# Design review: a minibinder for a Thalassospira Lrp/AsnC regulator

The starting design is an 84-residue minibinder that lays its first strand along a strand of the target, an Lrp/AsnC family transcriptional regulator from Thalassospira, and its second helix against a target helix. All structures and binding effects described here are computed, not measured.

Target sequence: MIVKTVAVVDPALVGRPLKAVINLEFHRHGNQYRQDFITKTRQLAAVRQCYIVTGEVTGVLILHMQDMAEYTALCETLFDADENIVWYRTYIVTETLKDEAVIGV

Starting design: SEAIKKILKYLKKYKGKKKFKNITNEELTELLSKIVEVALKNNMPLYFGRSRYYDEEDGKYKTRLTSLWVEIDGEEYNVLKSVQ

The two are predicted to dock like this:
């Protein structure tokens, strides 16, 4: 069963060469405490994936951005403005070995 | 290596607890942009973290850079301690 067909493009060729992984910790757990965060991640095109995970790290994001200026602006809007976020850590991606977001049929 | 020397040179501008503590978001963006450029050019794994803290002078919560790590030959190196 095919849900939809999408084109997969290289982020660098469309002007978003900066890829980063974000790990973060929420102070209070549960969906009721992170509704604004969820809404913002869904609205921000730079946020490609966002997960809630188990452990001391409670959130993981994959970001595709134009440059560090976009990164800083995103951090202000999404992380710094959210009092429920205790800390966040950015891992700059130097090499993508595999990235298959869509199942081929 | 030459890459780590460049990163440390960029950090030298902010040597001292008060200088780095009071870095503006504009200055931090410029600093991180230079460091990220060096890391990407040299395939150096790089991560950095920001944490929320209460700023008693301004009477409000802020975030600040609390970690900056590069990996050299499989070993992690804490470059932030050079400015603290």
């Amino acid at each position: 069963m095919i849900v939809k067909t999408v084109a997969v493009v290289d982020p660098a060729l469309v002007g978003r060469p900066l890829k980063a992984v974000i790990n973060l910790e929420f102070h209070r757990h549960g969906n009721q405490y992170r509704q604004d965060f969820i809404t913002k991640t869904r609205q921000l095109a730079a946020v490609r994936q966002c997960y809630i995970v188990t452990g001391e790290v409670t959130g993981v994001l994959i970001l595709h951005m134009q440059d560090m200026a976009e990164y800083t602006a995103l951090c202000e809007t999404l992380f710094d403005a959210d009092e429920n976020i205790v800390w966040y850590r950015t891992y700059i991606v130097t090499e993508t070995l595999k990235d298959e977001a869509v199942i081929g049929v | 290596s030459e890459a780590i020397k460049k990163i440390l040179k960029y950090l030298k501008k902010y040597k001292g607890k008060k200088k780095f503590k009071n870095i503006t978001n504009e200055e931090l963006t410029e600093l991180l942009s230079k460091i990220v450029e060096v890391a990407l050019k040299n395939n150096m794994p790089l991560y950095f973290g920001r944490s929320r803290y209460y700023d008693e002078e301004d009477g409000k919560y802020k975030t600040r850079l609390t970690s900056l790590w590069v990996e050299i030959d499989g070993e992690e190196y804490n470059v932030l301690k050079s400015v603290q």

Binder Leu46, Phe48, Arg50 and Arg52 form backbone hydrogen bonds with target Ile92, Thr90, Tyr88 and Val86, respectively. On the binder's helix, Thr29, Leu32, Ser33 and Val36 surround target Met68. Mutations are always in the binder, and each mutant is compared with its parent, the best design so far.

## The helix face and the paired strand

With Leu32Phe and Arg50Glu, the modelled interface deteriorates sharply. Phe32 still meets target Met68, but position 50 loses its salt bridge to target Asp80. Glu50 hydrogen-bonds to target Tyr71 and Tyr88, which probably cannot offset placing one acid near another.

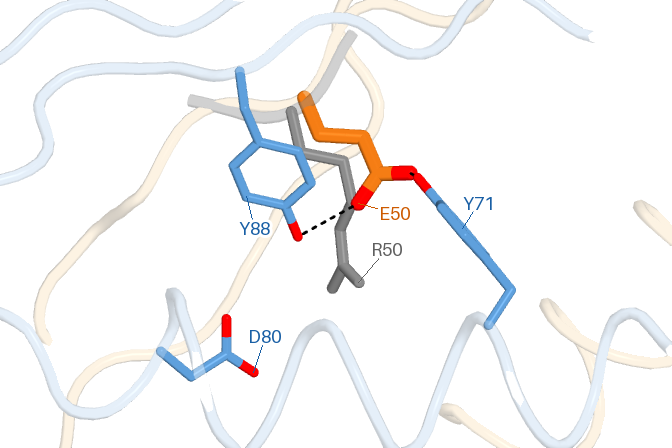
Arg50Glu near target Tyr71, Asp80 and Tyr88, with the old side chain gray, the new one orange and target residues blue. Each close-up shows one of several predicted models, with close polar atoms joined by dashes; only those that persist from model to model count as bonds in the text.

Thr29Phe with Leu32Val is predicted to weaken binding. Phe29 reaches target Tyr71 and Cys75 but gives up Met68, Ala69 and a hydrogen bond to Thr72, while the shorter Val32 only grazes Met68. Hydrogen bonds to target Glu76 and Asp80 disappear elsewhere.

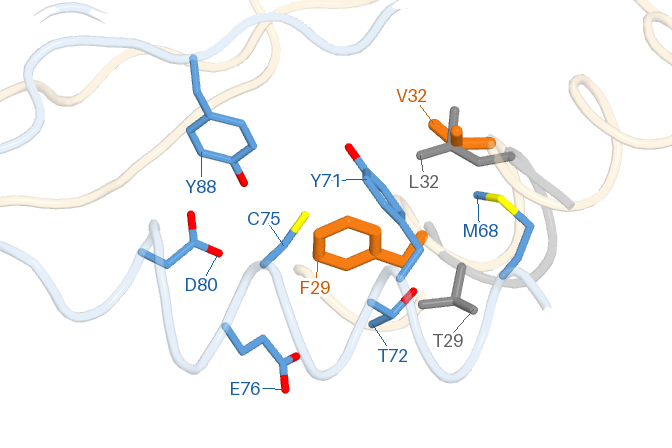
Thr29Phe and Leu32Val beside target Met68, Tyr71, Thr72 and Cys75.

Ala39Gly and Leu40Ile together are expected to reduce affinity. Ile40 keeps leucine's contact with target Ile92 but loses Thr94. Position 39 hardly meets the target in either form, though glycine may destabilize the helix.

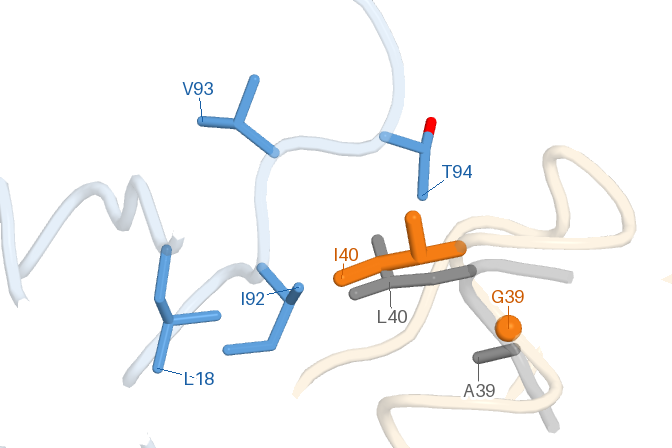
Leu40Ile and Ala39Gly near target Ile92, Val93 and Thr94.

Combining Leu32Met with Phe48His greatly weakens predicted binding. His48 hydrogen-bonds to target Tyr71 but no longer reaches Ile92, and Met32 makes little contact with target Met68. Thinner hydrophobic packing at both positions is a plausible cause.

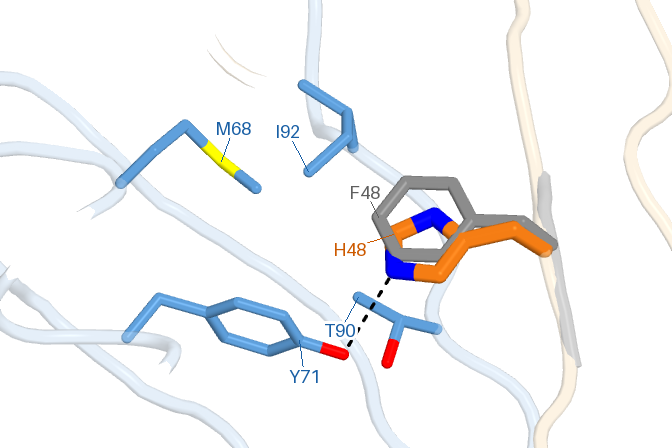
Phe48His among target Met68, Tyr71, Thr90 and Ile92.

The Leu46Ile and Phe48Tyr mutant is expected to reduce affinity substantially. Both residues retain their backbone pairing and their contacts with target Ile92, and the ring still meets target Tyr71 and Thr90. The contacts do not explain the result, although burying tyrosine's hydroxyl could be costly.

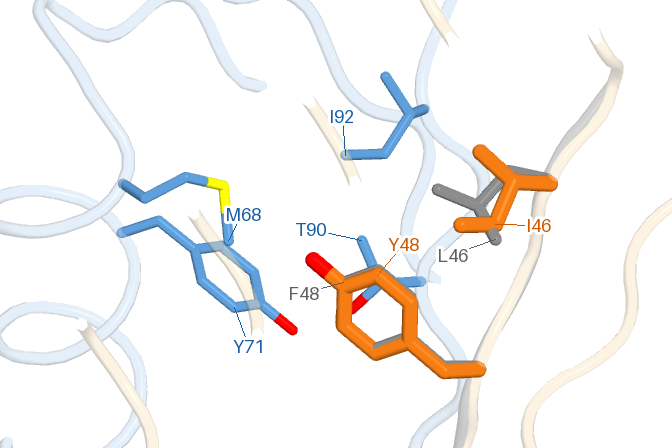
Phe48Tyr and Leu46Ile with target Met68, Tyr71, Thr90 and Ile92.

When Thr29Ser accompanies Arg50Met, the modelled interface deteriorates markedly. Ser29 moves its hydrogen bond from target Thr72 to the Ala69 backbone and loses Met68. Met50 still lies against target Tyr88 but cannot form the Asp80 salt bridge, suggesting that length alone does not replace arginine.

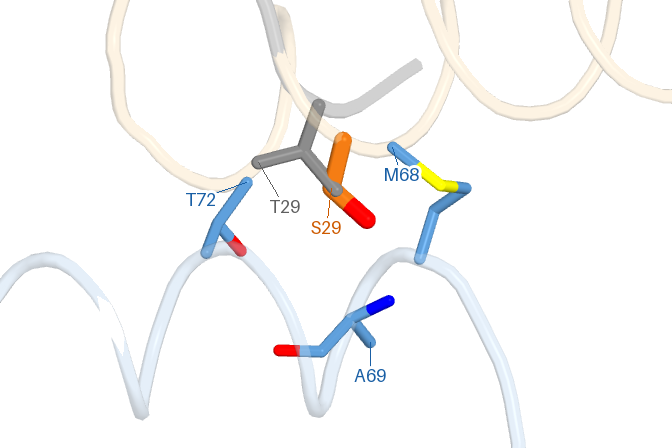
Thr29Ser beside target Met68, Ala69 and Thr72.

Lys18Asn with Phe48Trp is predicted to strengthen binding, and this mutant becomes the parent. Trp48 keeps phenylalanine's contacts with target Tyr71, Thr90 and Ile92, extends to Met68 and hydrogen-bonds to Tyr71. The indole seems to add a polar bond without sacrificing packing. Binder position 18, in a loop, has no lasting target contact, but its contribution is not tested separately.

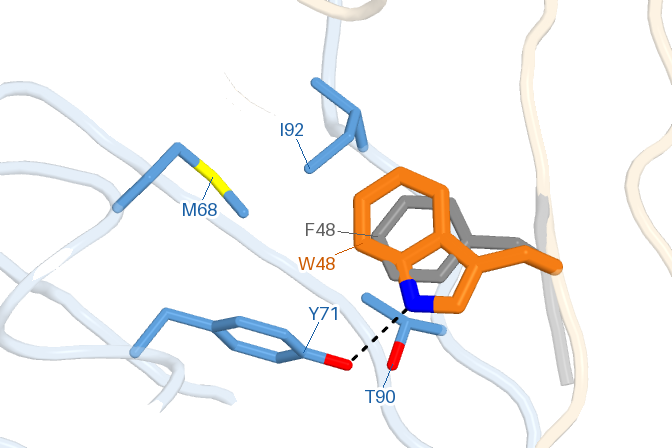
Phe48Trp among target Met68, Tyr71, Thr90 and Ile92.

## The strand's side chains and their helical neighbours

Tyr47Leu plus Arg50Glu is expected to reduce affinity greatly. Leu47 retains target Tyr91 but loses Arg89. Glu50 again gains a hydrogen bond to target Tyr71 while forfeiting the Asp80 salt bridge, consistent with a preference for positive charge here.

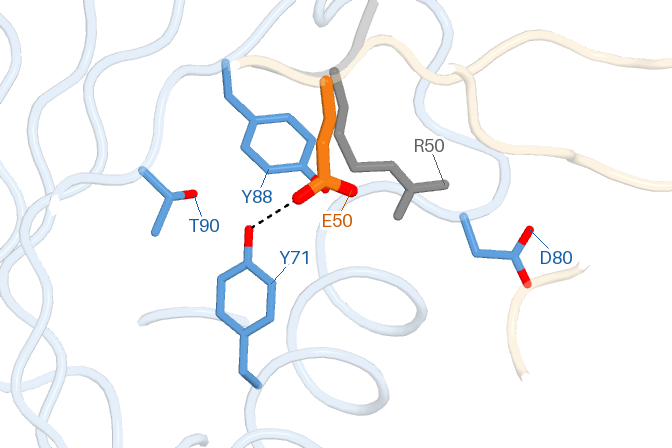
Arg50Glu with target Tyr71, Asp80, Tyr88 and Thr90.

After Trp48Val and Thr63Asn, the modelled interface deteriorates severely. Valine preserves the backbone bond to target Thr90 but none of the indole's side-chain contacts, probably leaving a cavity. On the binder's second strand, Asn63 touches target Asp80 without threonine's hydrogen bond.

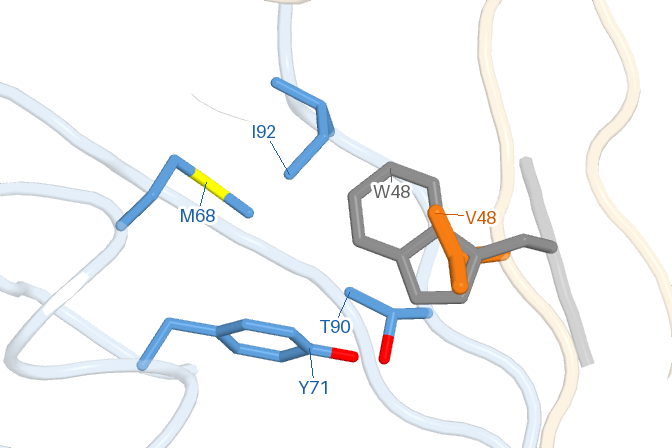
Trp48Val facing target Met68, Tyr71, Thr90 and Ile92.

Leu32Ile and Leu40Tyr are predicted to weaken binding considerably. Ile32 still meets target Met68, and Tyr40 adds target Leu18 to its contacts with Ile92 and Thr94. These contacts offer no clear explanation.

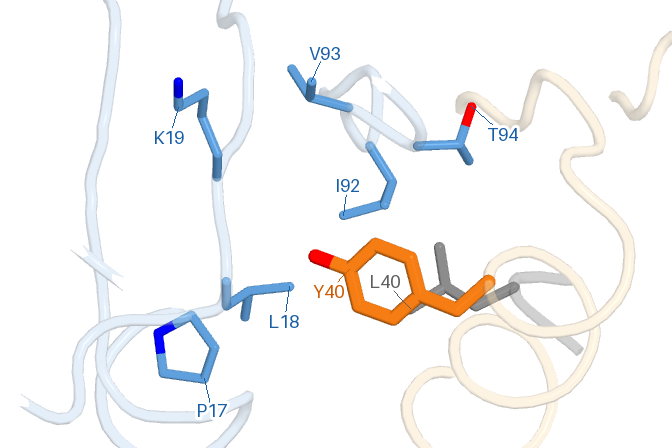
Leu40Tyr near target Leu18, Ile92 and Thr94.

Pairing Leu46Asp with Arg50Asn sharply reduces expected affinity. Asp46 loses the backbone bond to target Ile92, perhaps because a charge sits poorly by that hydrophobic residue. Asn50 stays paired with target Tyr88 but loses the side-chain hydrogen bond to it and the salt bridge to Asp80.

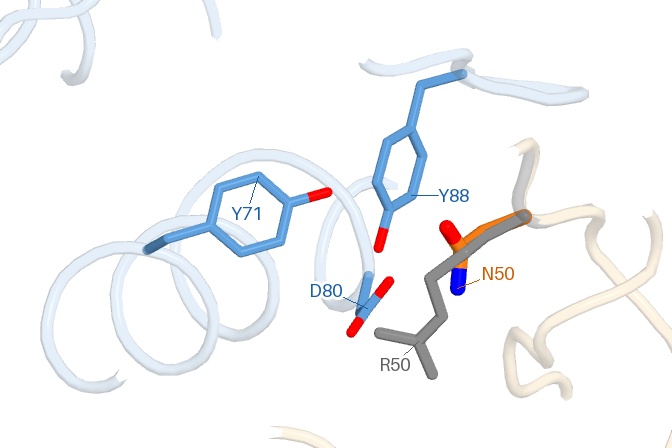
Arg50Asn beside target Tyr71, Asp80 and Tyr88.

## The target's acidic loop and central pocket

Asn25Ala with Arg52Met is predicted to weaken binding. Ala25 cannot keep asparagine's hydrogen bond to target Glu76. Met52 preserves the pairing with target Val86 and contact with Glu83, but drops a hydrogen bond to the Asp82 backbone. Either polar loss could matter.

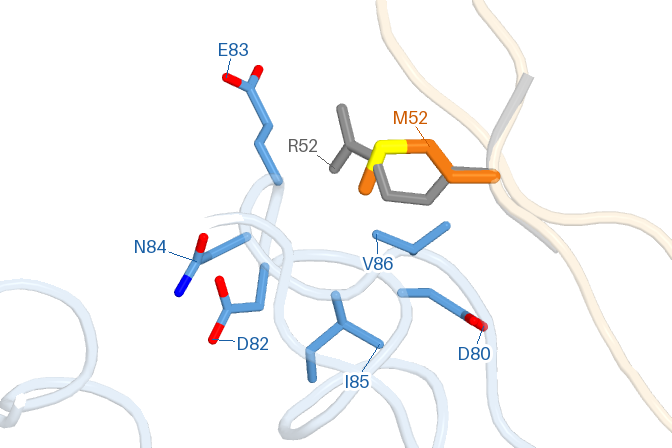
Arg52Met by target Asp82, Glu83, Ile85 and Val86.

With Leu28Thr and Trp48Gln, the modelled interface deteriorates greatly. Helix position 28 loses contact with target Thr72. Gln48 still hydrogen-bonds to target Tyr71 but no longer packs against it, Met68 or Ile92. As with histidine, the polar bond appears insufficient without the hydrophobic surface.

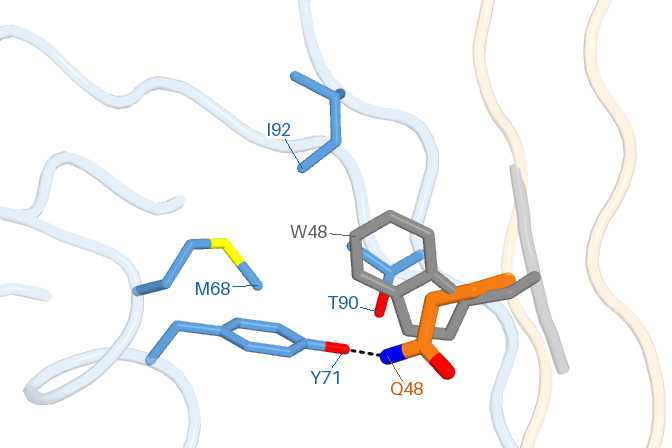
Trp48Gln among target Met68, Tyr71, Thr90 and Ile92.

Thr29Ile and Arg52Phe are expected to reduce affinity steeply. Ile29 touches target Thr72 without a hydrogen bond and leaves Met68 and Ala69. Phe52 rests against target Asp80, Asp82 and Ile85, but its ring cannot donate arginine's hydrogen bond to the loop backbone, and the pairing with Val86 is lost.

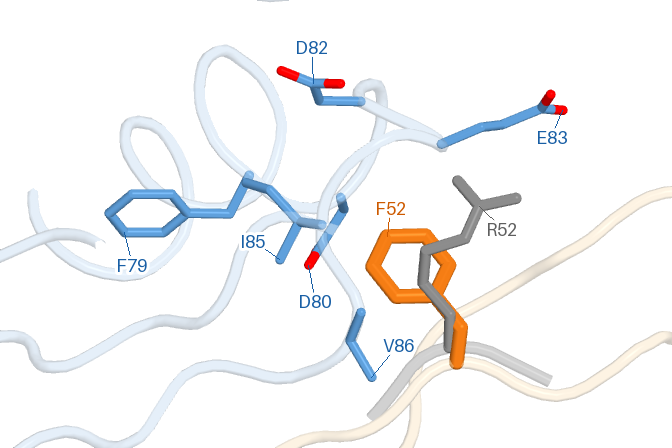
Arg52Phe near target Asp80, Asp82, Ile85 and Val86.

## The flanks of the interface

Leu40Trp with Tyr47Phe leaves predicted binding essentially unchanged, so the parent stays. Phe47 keeps tyrosine's contacts with target Arg89 and Tyr91, suggesting that the hydroxyl is dispensable. Trp40 loses target Ile92 and only brushes Val93 and Thr94.

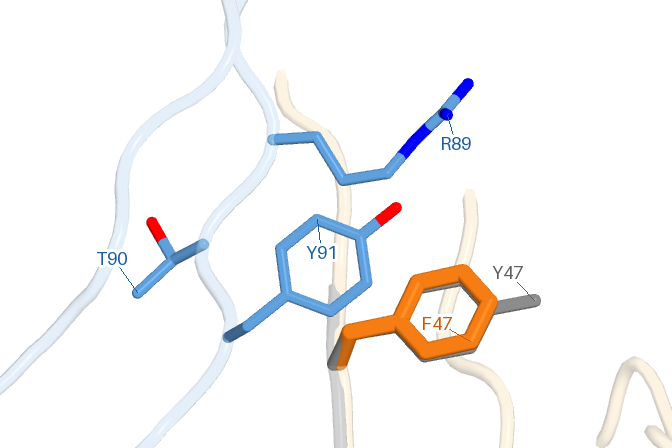
Tyr47Phe alongside target Arg89, Thr90 and Tyr91.

With Ile35Val and Leu46Ile, the modelled interface improves, and both are carried forward. Ile46 adds side-chain contact with target Ile92 to its backbone bond, and its branched shape generally suits strands. Helix position 35 makes no persistent target contact, although binder Leu32 now reaches target Tyr71, hinting at repacking. Leu46Ile fared poorly alongside Phe48Tyr, so either tyrosine was the liability there or the effect depends on context.

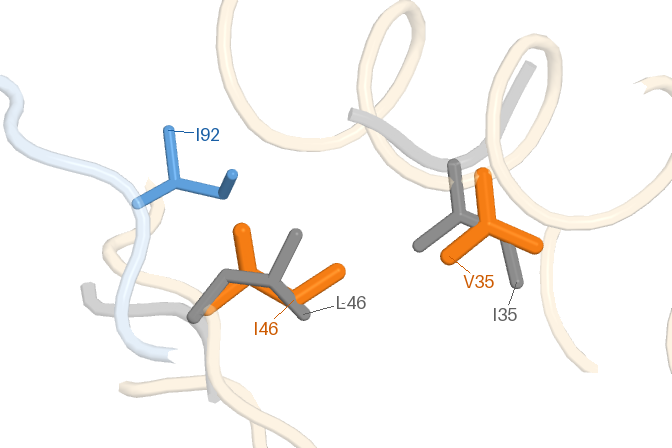
Leu46Ile and Ile35Val with target Ile92.

Val36Glu plus Tyr47Asp has little effect on expected affinity, and neither is kept. Asp47 replaces ring packing against target Arg89 with a salt bridge and still touches Tyr91. Glu36 meets target Met68 more fully than valine does. The cost of removing water from the new charges may cancel these gains.

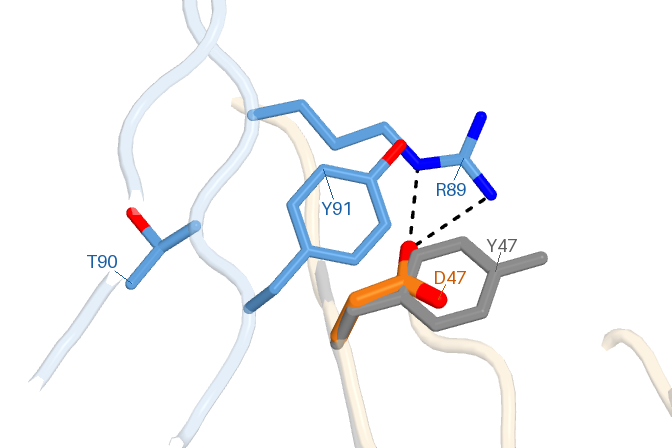
Tyr47Asp beside target Arg89, Thr90 and Tyr91.

Asn25Arg and Gly49Gln are expected to enhance affinity, and both are retained. Arg25 turns a hydrogen bond with target Glu76 into a salt bridge and lies along Thr72 and Ala73. Where glycine offered almost no contact, Gln49 reaches from the strand to target Trp87 and Arg89, hydrogen-bonding to the latter. Either mutation or both may account for the gain.

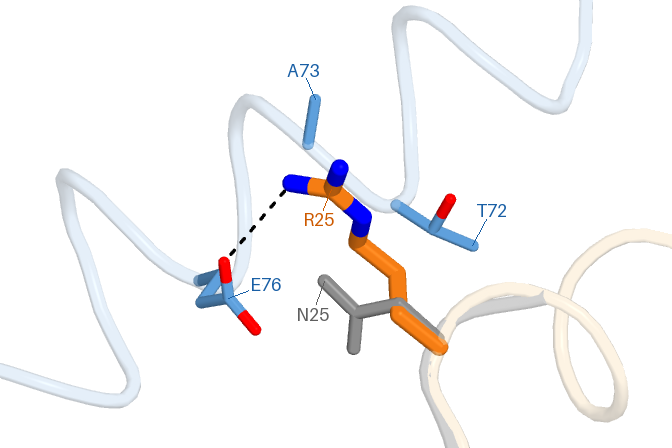
Asn25Arg with target Thr72, Ala73 and Glu76.

## The whole interface

The best design carries Lys18Asn, Asn25Arg, Ile35Val, Leu46Ile, Phe48Trp and Gly49Gln. Its interface is modelled with confidence, and it is predicted to bind far more strongly than the starting design.

Final design: SEAIKKILKYLKKYKGKNKFKNITREELTELLSKVVEVALKNNMPIYWQRSRYYDEEDGKYKTRLTSLWVEIDGEEYNVLKSVQ

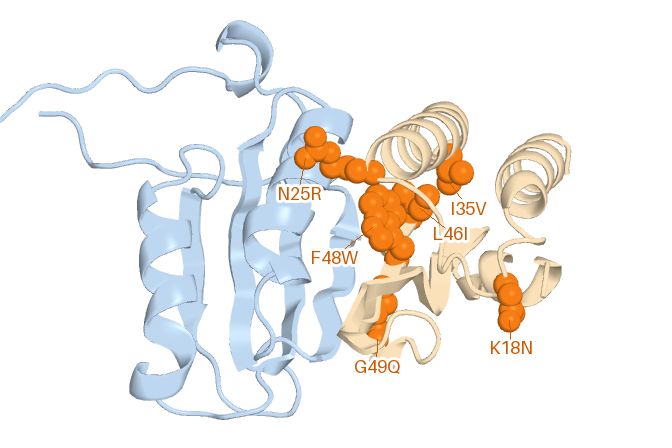
The final complex, with the target pale blue, the binder pale orange and side chains that differ from the start as orange spheres.

The predictions favor a binder strand paired with the target from Val86 to Ile92, though side-chain preferences remain inferences because the mutations come in pairs. At its centre, binder Trp48 combines broad hydrophobic contact with a hydrogen bond to target Tyr71. Binder Ile46 covers target Ile92, and binder Gln49 engages target Trp87 and Arg89. Position 47 is more permissive, with phenylalanine and aspartate both appearing in neutral mutants.

The target's acidic patch favors arginines: binder position 25 for Glu76, 50 for Asp80 and 52 for the loop backbone around Asp82. On the binder's helix, the favored residues are a small, hydrogen-bonding threonine at 29 and leucines at 28, 32 and 40, facing target Thr72, Met68 and Ile92, respectively.

The predictions argue against acidic or neutral replacements for Arg50, hydrophobic replacements for Arg52, aspartate at 46 and bulkier residues at 29. At 48, avoid valine, histidine, glutamine and probably tyrosine: a hydrogen bond there seems useful only when the pocket also stays filled.